Engineer: The target is TonB from Proteus myxofaciens, possibly just one domain of it: MGCTHQTTQNTTLEGAINNDNALPLKRPKAIVQPLPGYPVKAYFQKIEGSLNIKFDIDEKGMTQNIRIKESPLIDIFGLEVIKTIEKWRYEPGEPVKDHIVIIEFNMRK

The starting design is an 81-residue minibinder: MSKYGPHANFSVSSAEEVEAVLDELGDEPFYNFDDPDGPPLTKEEALERFKNLPPGDFLITRLRDENTGERKAVIQYFPAQ

Predicted structure:
Amino acid sequence: MGCTHQTTQNTTLEGAINNDNALPLKRPKAIVQPLPGYPVKAYFQKIEGSLNIKFDIDEKGMTQNIRIKESPLIDIFGLEVIKTIEKWRYEPGEPVKDHIVIIEFNMRK
Amino acid sequence: MSKYGPHANFSVSSAEEVEAVLDELGDEPFYNFDDPDGPPLTKEEALERFKNLPPGDFLITRLRDENTGERKAVIQYFPAQ
């Protein structure tokens, strides 16, 4: 137990306490969030679809533990998605676990 | 000539197709893939940019944040070969 924990006046502790499921308004906003490009191989094979991605956002606003829900589309889209999400940055100071995004790839003629 | 202007005989008829794609996106912000650091495009800017291109395919990548409900998209254009 390396932490005194008795001090609840810390801004970090206040944020955690005051936001214990009170409102979803405390979710961090993305600061840097490029979207993945359509992989060329998927385009030429005419493959469309979506991936469900879960990740954590740490205290510094960086993405951690990126996981993709099992899907046959991981082989064609997964690498581009992971590489892109690794570049995402969020507002620091509001860490979250199990944040979920859907990334969808569509073609229109 | 039945038309007096420079727009006769052109087969650049993709404005309605571009408009349909943009309408599908609704009001979510969308970006030009070739300028990812730029501001989001307005619908009018996108129509002007895309309607002057040769026929091709639009490649759309969309984000839906399941926790906040936020949405955004990126549009790439790939000319027909």

How does it sit?

Analyst: Its second strand pairs, backbone to backbone, with the target strand around Ile102, Glu104 and Asn106. Binder Leu63 rests against target Leu35, Val101 and Ile103, while binder Leu59 meets target Tyr38, Tyr43 and Met107. The third strand reaches from target Gln33 to Phe44, and the first helix touches target Arg108. All structures and effects on binding here are computed estimates, untested by experiment.

Engineer: With that as the baseline, what do p.Arg64Gln, p.Asp65Leu and p.Phe78Ile do together?

Analyst: The predicted effect is strongly negative, and no reliable pose emerges. In the baseline, binder Arg64 pairs with target Ile102, Asp65 hydrogen-bonds to target His99, and Phe78 lies against target Tyr43 and Phe44. Leucine cannot form a side-chain hydrogen bond and isoleucine has no ring, but the blame cannot be divided.

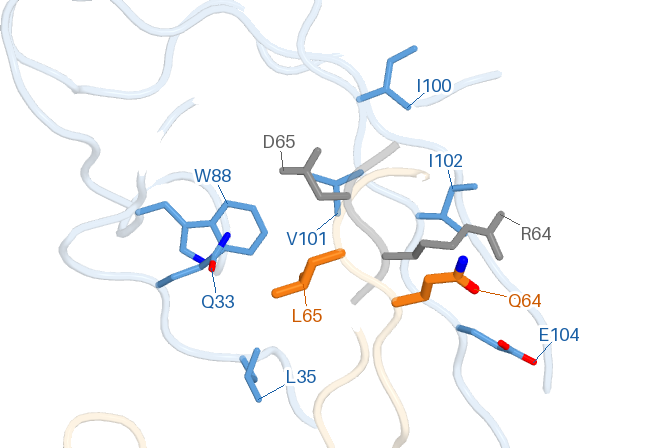
Edits p.Asp65Leu and p.Arg64Gln near target Ile100, Val101, Ile102 and Glu104, with old side chains gray, new ones orange and target residues blue. The close-ups each come from a single predicted structure, whose polar contacts are dashed; the text counts only contacts that most of the models share.

Engineer: What about p.Ile60Ala, p.Leu63Trp and p.Lys72Asp?

Analyst: That design is far inferior by the score, and it sits differently. Binder position 60 loses its backbone pairing with target Asn106. Bulky Trp63 keeps only target Leu35, and short, acidic Asp72 gives up lysine's contacts with target Gln33 and Leu35. The tryptophan may fit poorly, though any of these edits could shift the pose.

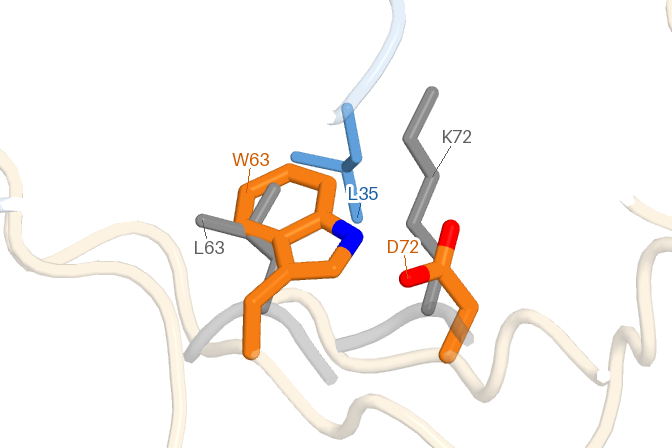
Edits p.Leu63Trp and p.Lys72Asp with target Leu35, the old binder laid onto the new pose.

Engineer: And p.Leu59Val alone, in the second strand?

Analyst: The predicted effect is positive, so this becomes the baseline. Valine touches the same target residues as leucine: Tyr38, Tyr43 and Met107. Among other shifts, binder Phe78 trades target Phe44 for Tyr38, and binder Ala20 reaches target Arg108. Valine's branched side chain favors strands and may seat more neatly in this hydrophobic patch.

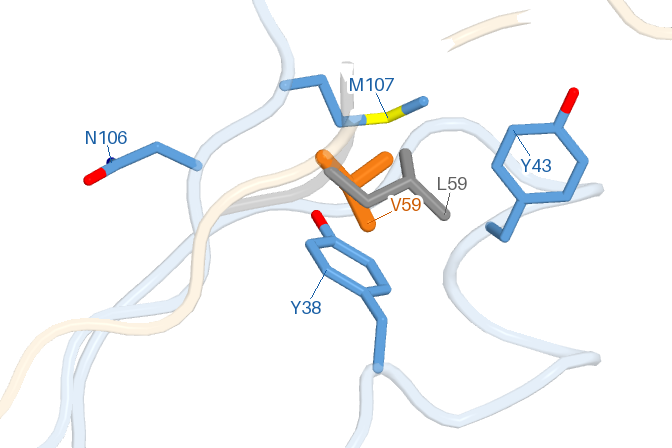
Edit p.Leu59Val among target Tyr38, Tyr43, Asn106 and Met107.

Engineer: How do p.Asn9Pro, p.Phe10Trp and p.Asp57Asn fare?

Analyst: They give a superior design by the score, and all are carried forward. Binder loop positions 9 and 10 had no lasting target contact. Now Pro9 lies against target Tyr43 and Met107, and Trp10 covers target Asn106, Met107 and Arg108. Neighboring His7 reaches target Glu48, and Ala8 pairs with the backbone of target Arg108. Neutral Asn57 keeps the hydrogen bond to target Tyr43 but loses aspartate's salt bridge to target Lys46. The newly engaged loop plausibly outweighs that loss, although no edit is isolated.

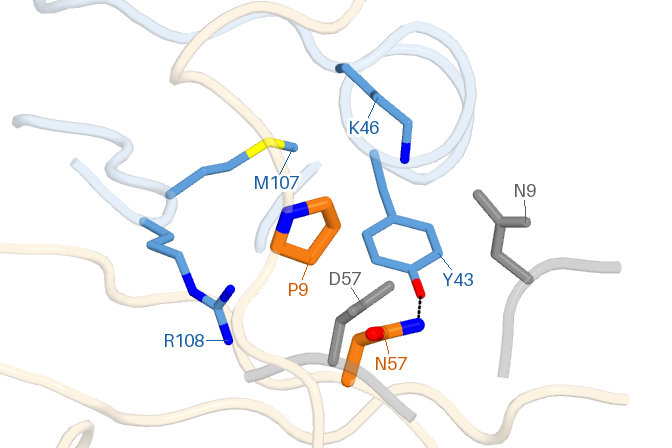
Edits p.Asp57Asn and p.Asn9Pro beside target Tyr43, Lys46, Met107 and Arg108.

Engineer: What happens with p.Ala8Glu, p.Phe33Tyr and p.Asn67Glu?

Analyst: Their predicted effect is positive, making this the baseline. Binder Glu8 keeps the backbone pairing and adds a salt bridge to target Lys46, while unedited Glu17 forms one with target Arg108. Binder Tyr33 still touches target Gly37, and Glu67 retains asparagine's contacts with target His99 and the Ile100 backbone. Matching these positive charges is a likely benefit, but the credit belongs to the set.

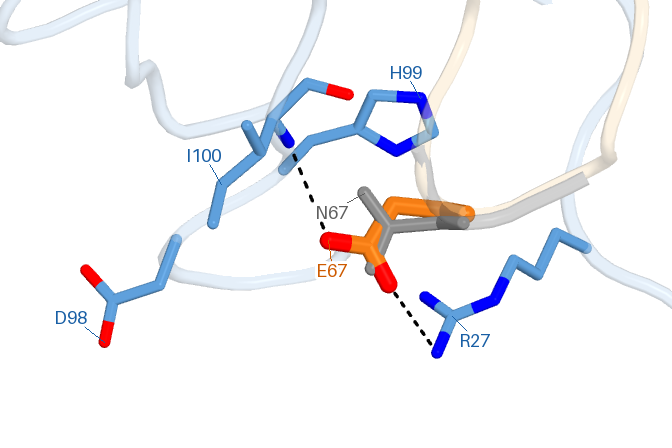
Edit p.Asn67Glu near target Arg27, Asp98, His99 and Ile100.

Engineer: Take p.Met1Gln, p.His7Gly and p.Pro9Leu, all near the binder's N terminus.

Analyst: The result is far inferior by the score, with no dependable pose. Binder Met1 only grazed target Lys109, but His7 hydrogen-bonded to target Glu48 and touched Met107, and Pro9 met target Tyr43 and Met107. Adding glycine while removing proline may leave the loop too flexible.

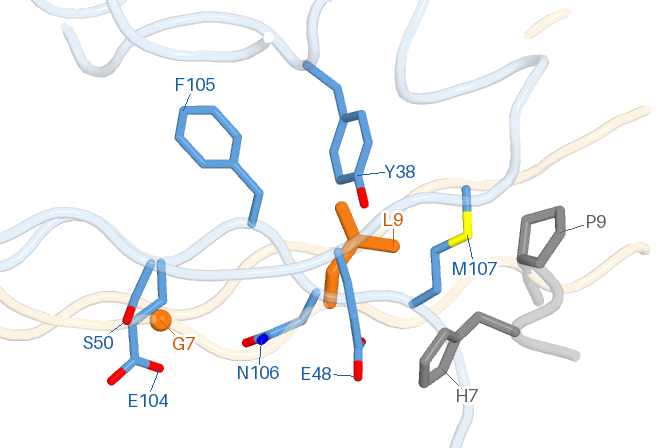
Edits p.His7Gly and p.Pro9Leu laid onto the baseline pose, near target Tyr38, Glu48 and Met107.

Engineer: What of p.Ser2Trp, p.Glu17Met and p.Arg64Phe?

Analyst: The predicted effect is sharply negative, and the binder cannot be placed with confidence. Its Ser2 had no stable contact, whereas its Glu17 and Arg64 formed salt bridges with target Arg108 and Glu104, respectively. Uncharged replacements cannot keep those, which may contribute.

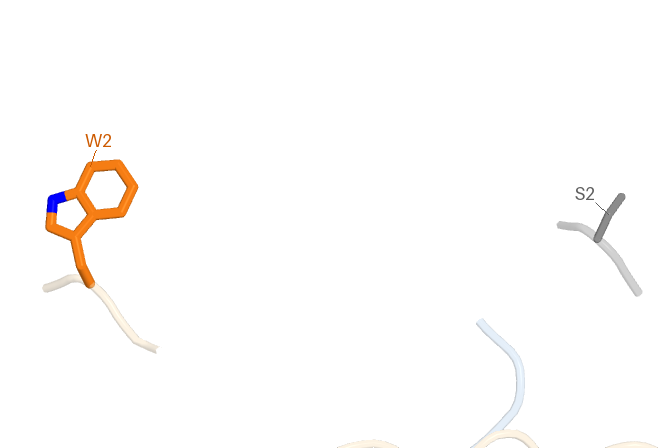
Edit p.Ser2Trp laid onto the baseline pose, with no target residue close enough to draw.

Engineer: And p.Glu8Ala, p.Glu66Tyr and p.Phe78Ile?

Analyst: By the score, that is much inferior. Binder Ala8 loses both the salt bridge to target Lys46 and the pairing with target Arg108. Tyr66 makes fuller contact with target Ile102 than glutamate did, but Ile78 keeps target Tyr43 and lets go of Tyr38. Alanine supported the backbone pairing in an earlier baseline, so the other edits probably matter too.

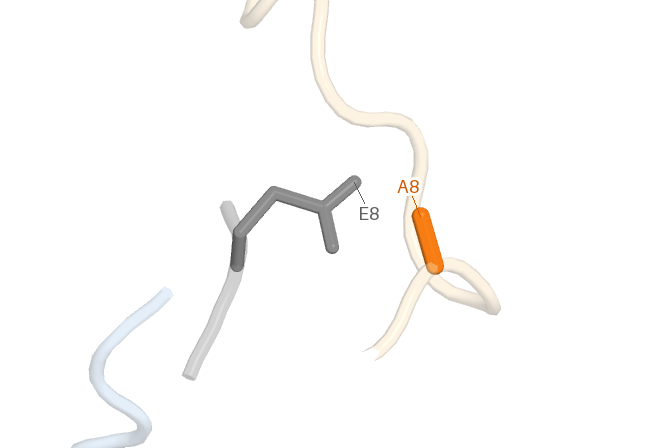
Edit p.Glu8Ala with the old binder laid onto the new pose and no target residue close enough to draw.

Engineer: What does p.Ile60Val do by itself?

Analyst: It has a negative predicted effect. Valine preserves the backbone pairing with target Asn106, yet binder His7 loses target Glu48, and binder Glu8 stops resting against target Lys46. Isoleucine's particular shape may support the binder structure that positions this loop.

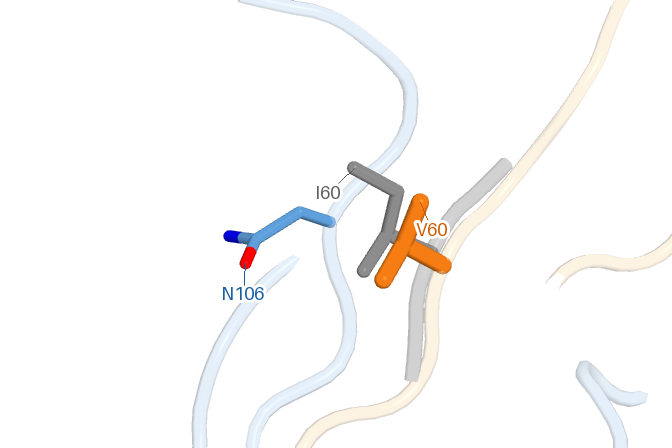
Edit p.Ile60Val beside target Asn106.

Engineer: And p.Gly5Ser, in the N-terminal loop?

Analyst: That comes out far inferior by the score. Neither residue holds a target contact, so direct interactions do not explain it. Binder Trp10 loses target Asn106, and binder Glu17 no longer lies against target Arg108. The loop may need a backbone bend that glycine adopts more easily.

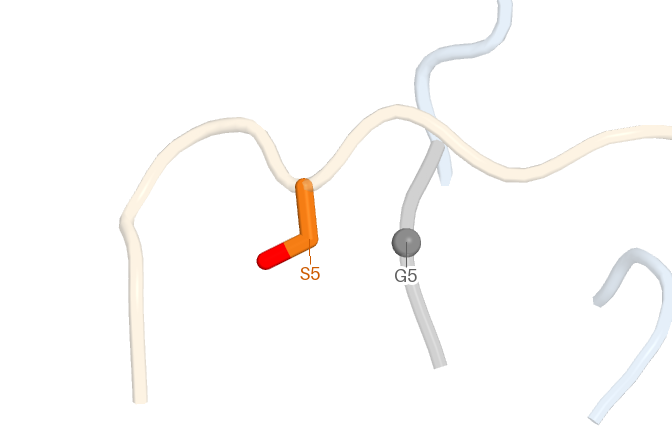
Edit p.Gly5Ser with the old binder laid onto the new pose and no target residue close enough to draw.

Engineer: How about p.Trp10Phe, p.Phe78Val and p.Gln81Glu?

Analyst: A large negative effect is predicted. Binder Phe10 loses tryptophan's hold on target Asn106, Met107 and Arg108. Val78 retains only target Tyr43, and Glu81 leaves target Phe44. Binder Val21, Glu24 and Phe58 engage target Arg108 as in the starting design, but His7 loses target Glu48. The smaller side chains seem to cover too little surface.

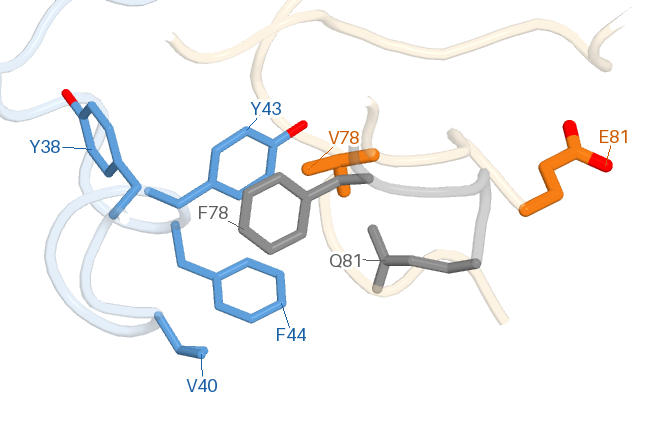
Edits p.Phe78Val and p.Gln81Glu near target Tyr38, Val40, Tyr43 and Phe44.

Engineer: What follows from p.Leu63Val, p.Ala73Ile and p.Gln76Arg?

Analyst: A far inferior design by the score, without a trustworthy pose. Binder Leu63 spanned target Leu35, Val101 and Ile103, Ala73 brushed target Leu35, and Gln76 hydrogen-bonded to the backbone of target Tyr38. Valine may fall short, or the larger residues may crowd the third strand.

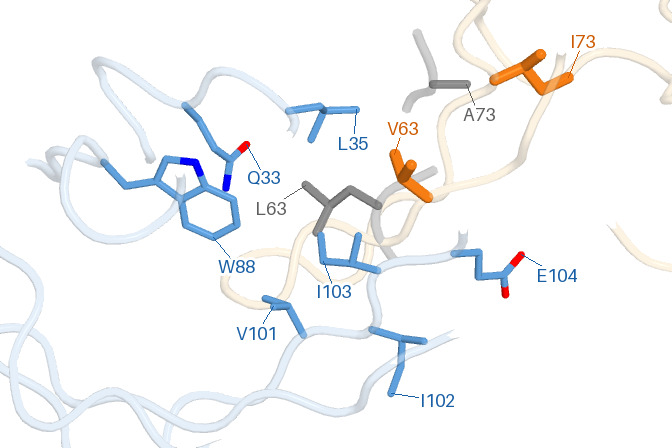
Edits p.Leu63Val and p.Ala73Ile laid onto the baseline pose, near target Leu35, Val101 and Ile103.

Engineer: What about p.Arg62Ser alone?

Analyst: Its predicted effect is strongly negative. Serine keeps the backbone pairing with target Glu104 but loses the hydrogen bond to target Asn106. Binder Trp10 also leaves that asparagine, and binder Glu17 loses its salt bridge to target Arg108. Arginine's long polar side chain appears to help organize this region.

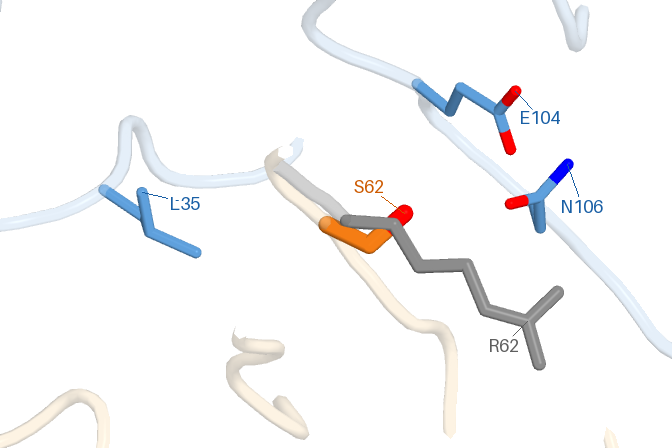
Edit p.Arg62Ser with target Leu35, Glu104 and Asn106.

Engineer: And p.Trp10Tyr, p.Glu67Val and p.Gln81Met?

Analyst: The combination is inferior by the score. Binder Tyr10, like phenylalanine, makes no lasting contact, suggesting that tryptophan's larger ring system matters. Val67 still touches target His99 but loses the hydrogen bond to the target Ile100 backbone. Met81 keeps glutamine's contact with target Phe44.

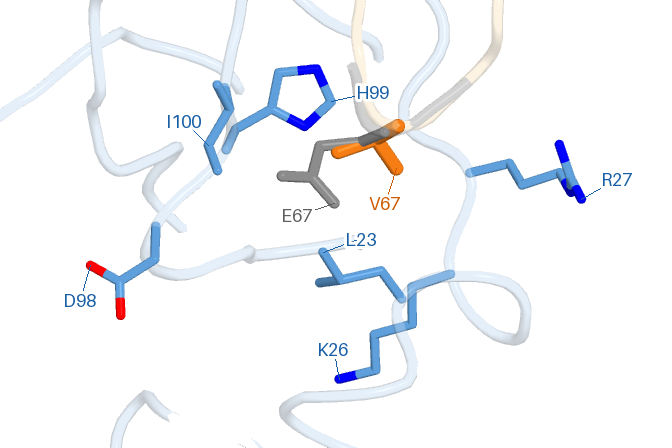
Edit p.Glu67Val near target Arg27, Asp98, His99 and Ile100.

Engineer: How do p.Thr61Asn, p.Leu63Phe and p.Lys72Gln compare?

Analyst: Together their predicted effect is negative. Binder Asn61 keeps the hydrogen bond to the target Pro36 backbone but packs only against target Phe105. Phe63 gains target Gln33 and Trp88 while losing Ile103. Gln72 keeps a hydrogen bond to target Gln33 but leaves Leu35, and binder Glu17 loses target Arg108. Touching new residues apparently does not make up for these losses.

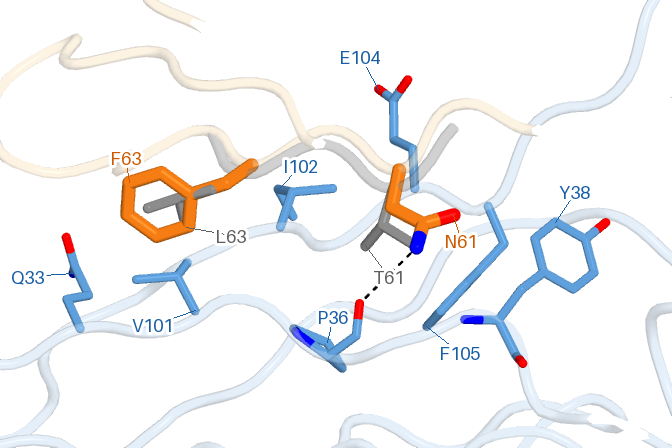
Edits p.Leu63Phe and p.Thr61Asn near target Gln33, Pro36, Val101 and Phe105.

Engineer: What about p.His7Asp, p.Ile60Leu and p.Val74Ser?

Analyst: The score rates that design inferior. Binder Leu60 still pairs with target Asn106, and Ser74 still touches target Leu35. Asp7, however, loses target Glu48 and Met107, and binder Glu8 and Pro9 shed contacts too. Repulsion from target Glu48 is plausible, but changing position 60 alone has already disturbed this loop.

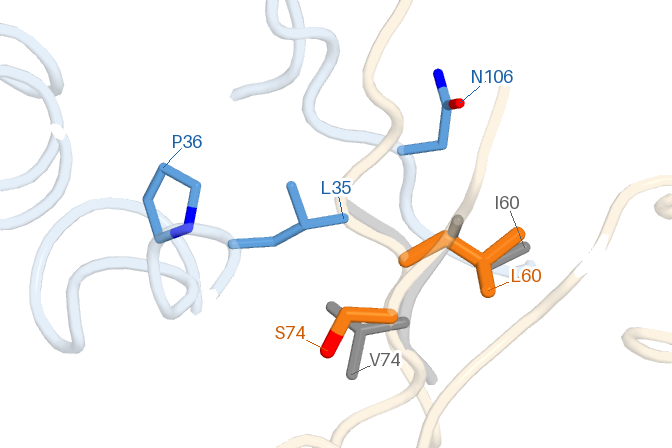
Edits p.Ile60Leu and p.Val74Ser with target Leu35, Pro36 and Asn106.

Engineer: And p.His7Glu, p.Pro9Tyr and p.Ile60Tyr?

Analyst: The predicted effect is heavily negative, and the pose is uncertain. An acid again replaces the binder histidine that bonded to target Glu48. Bulky tyrosines replace the proline against target Tyr43 and Met107 and the isoleucine paired with target Asn106. Charge repulsion and crowding are both possible.

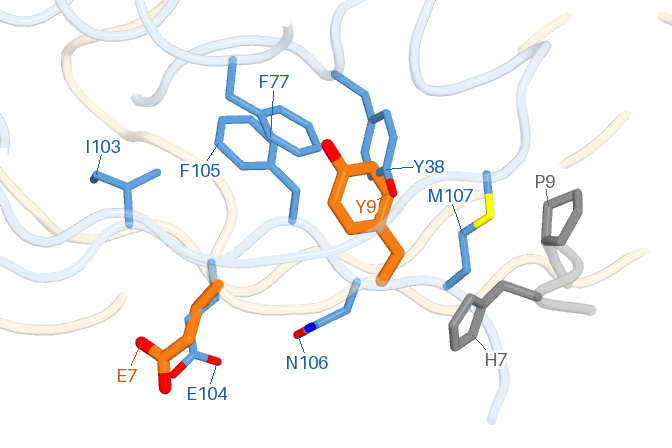
Edits p.Pro9Tyr and p.His7Glu laid onto the baseline pose, near target Tyr38, Asn106 and Met107.

Engineer: Which design is best overall?

Analyst: The one carrying p.Ala8Glu, p.Asn9Pro, p.Phe10Trp, p.Phe33Tyr, p.Asp57Asn, p.Leu59Val and p.Asn67Glu. It is far superior to the start by the score, with a confidently predicted interface.

Its sequence is: MSKYGPHEPWSVSSAEEVEAVLDELGDEPFYNYDDPDGPPLTKEEALERFKNLPPGNFVITRLRDEETGERKAVIQYFPAQ

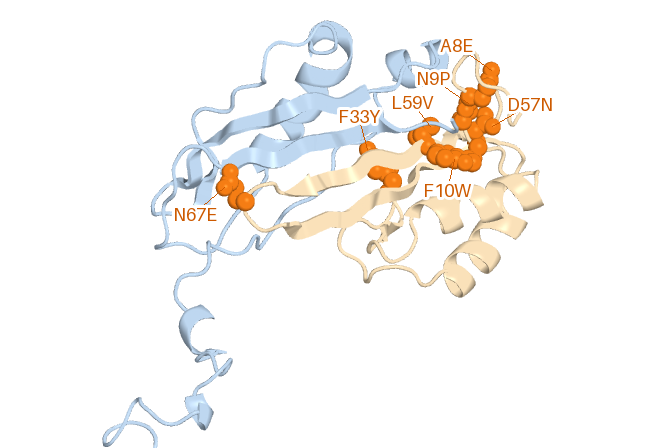
The final complex, with the target pale blue, the binder pale orange and side chains that differ from the start as orange spheres.

Engineer: So what does this target want from a binder?

Analyst: The predictions favor a strand paired along target Ile102 to Asn106. On it, single edits support compact Val59 against target Tyr38, Tyr43 and Met107, isoleucine at 60, and long, polar Arg62 beside target Asn106. They also support glycine at binder position 5.

Grouped edits give less certain guidance. They favor medium-sized hydrophobic Leu63 against target Leu35, Val101 and Ile103, and aromatic Phe78 against target Tyr38 and Tyr43. In the binder's loop, they favor hydrogen-bonding His7 at target Glu48, with rigid Pro9 and broad Trp10 around target Met107. Binder Glu8, Glu17 and Arg64 supply opposite charges to target Lys46, Arg108 and Glu104, respectively.

The predictions argue against acids at binder position 7, smaller rings at 10, aromatics at 63, shorter side chains at 62 or 78, and even conservative changes at 5 or 60, which seem to hold the contacting loop in place.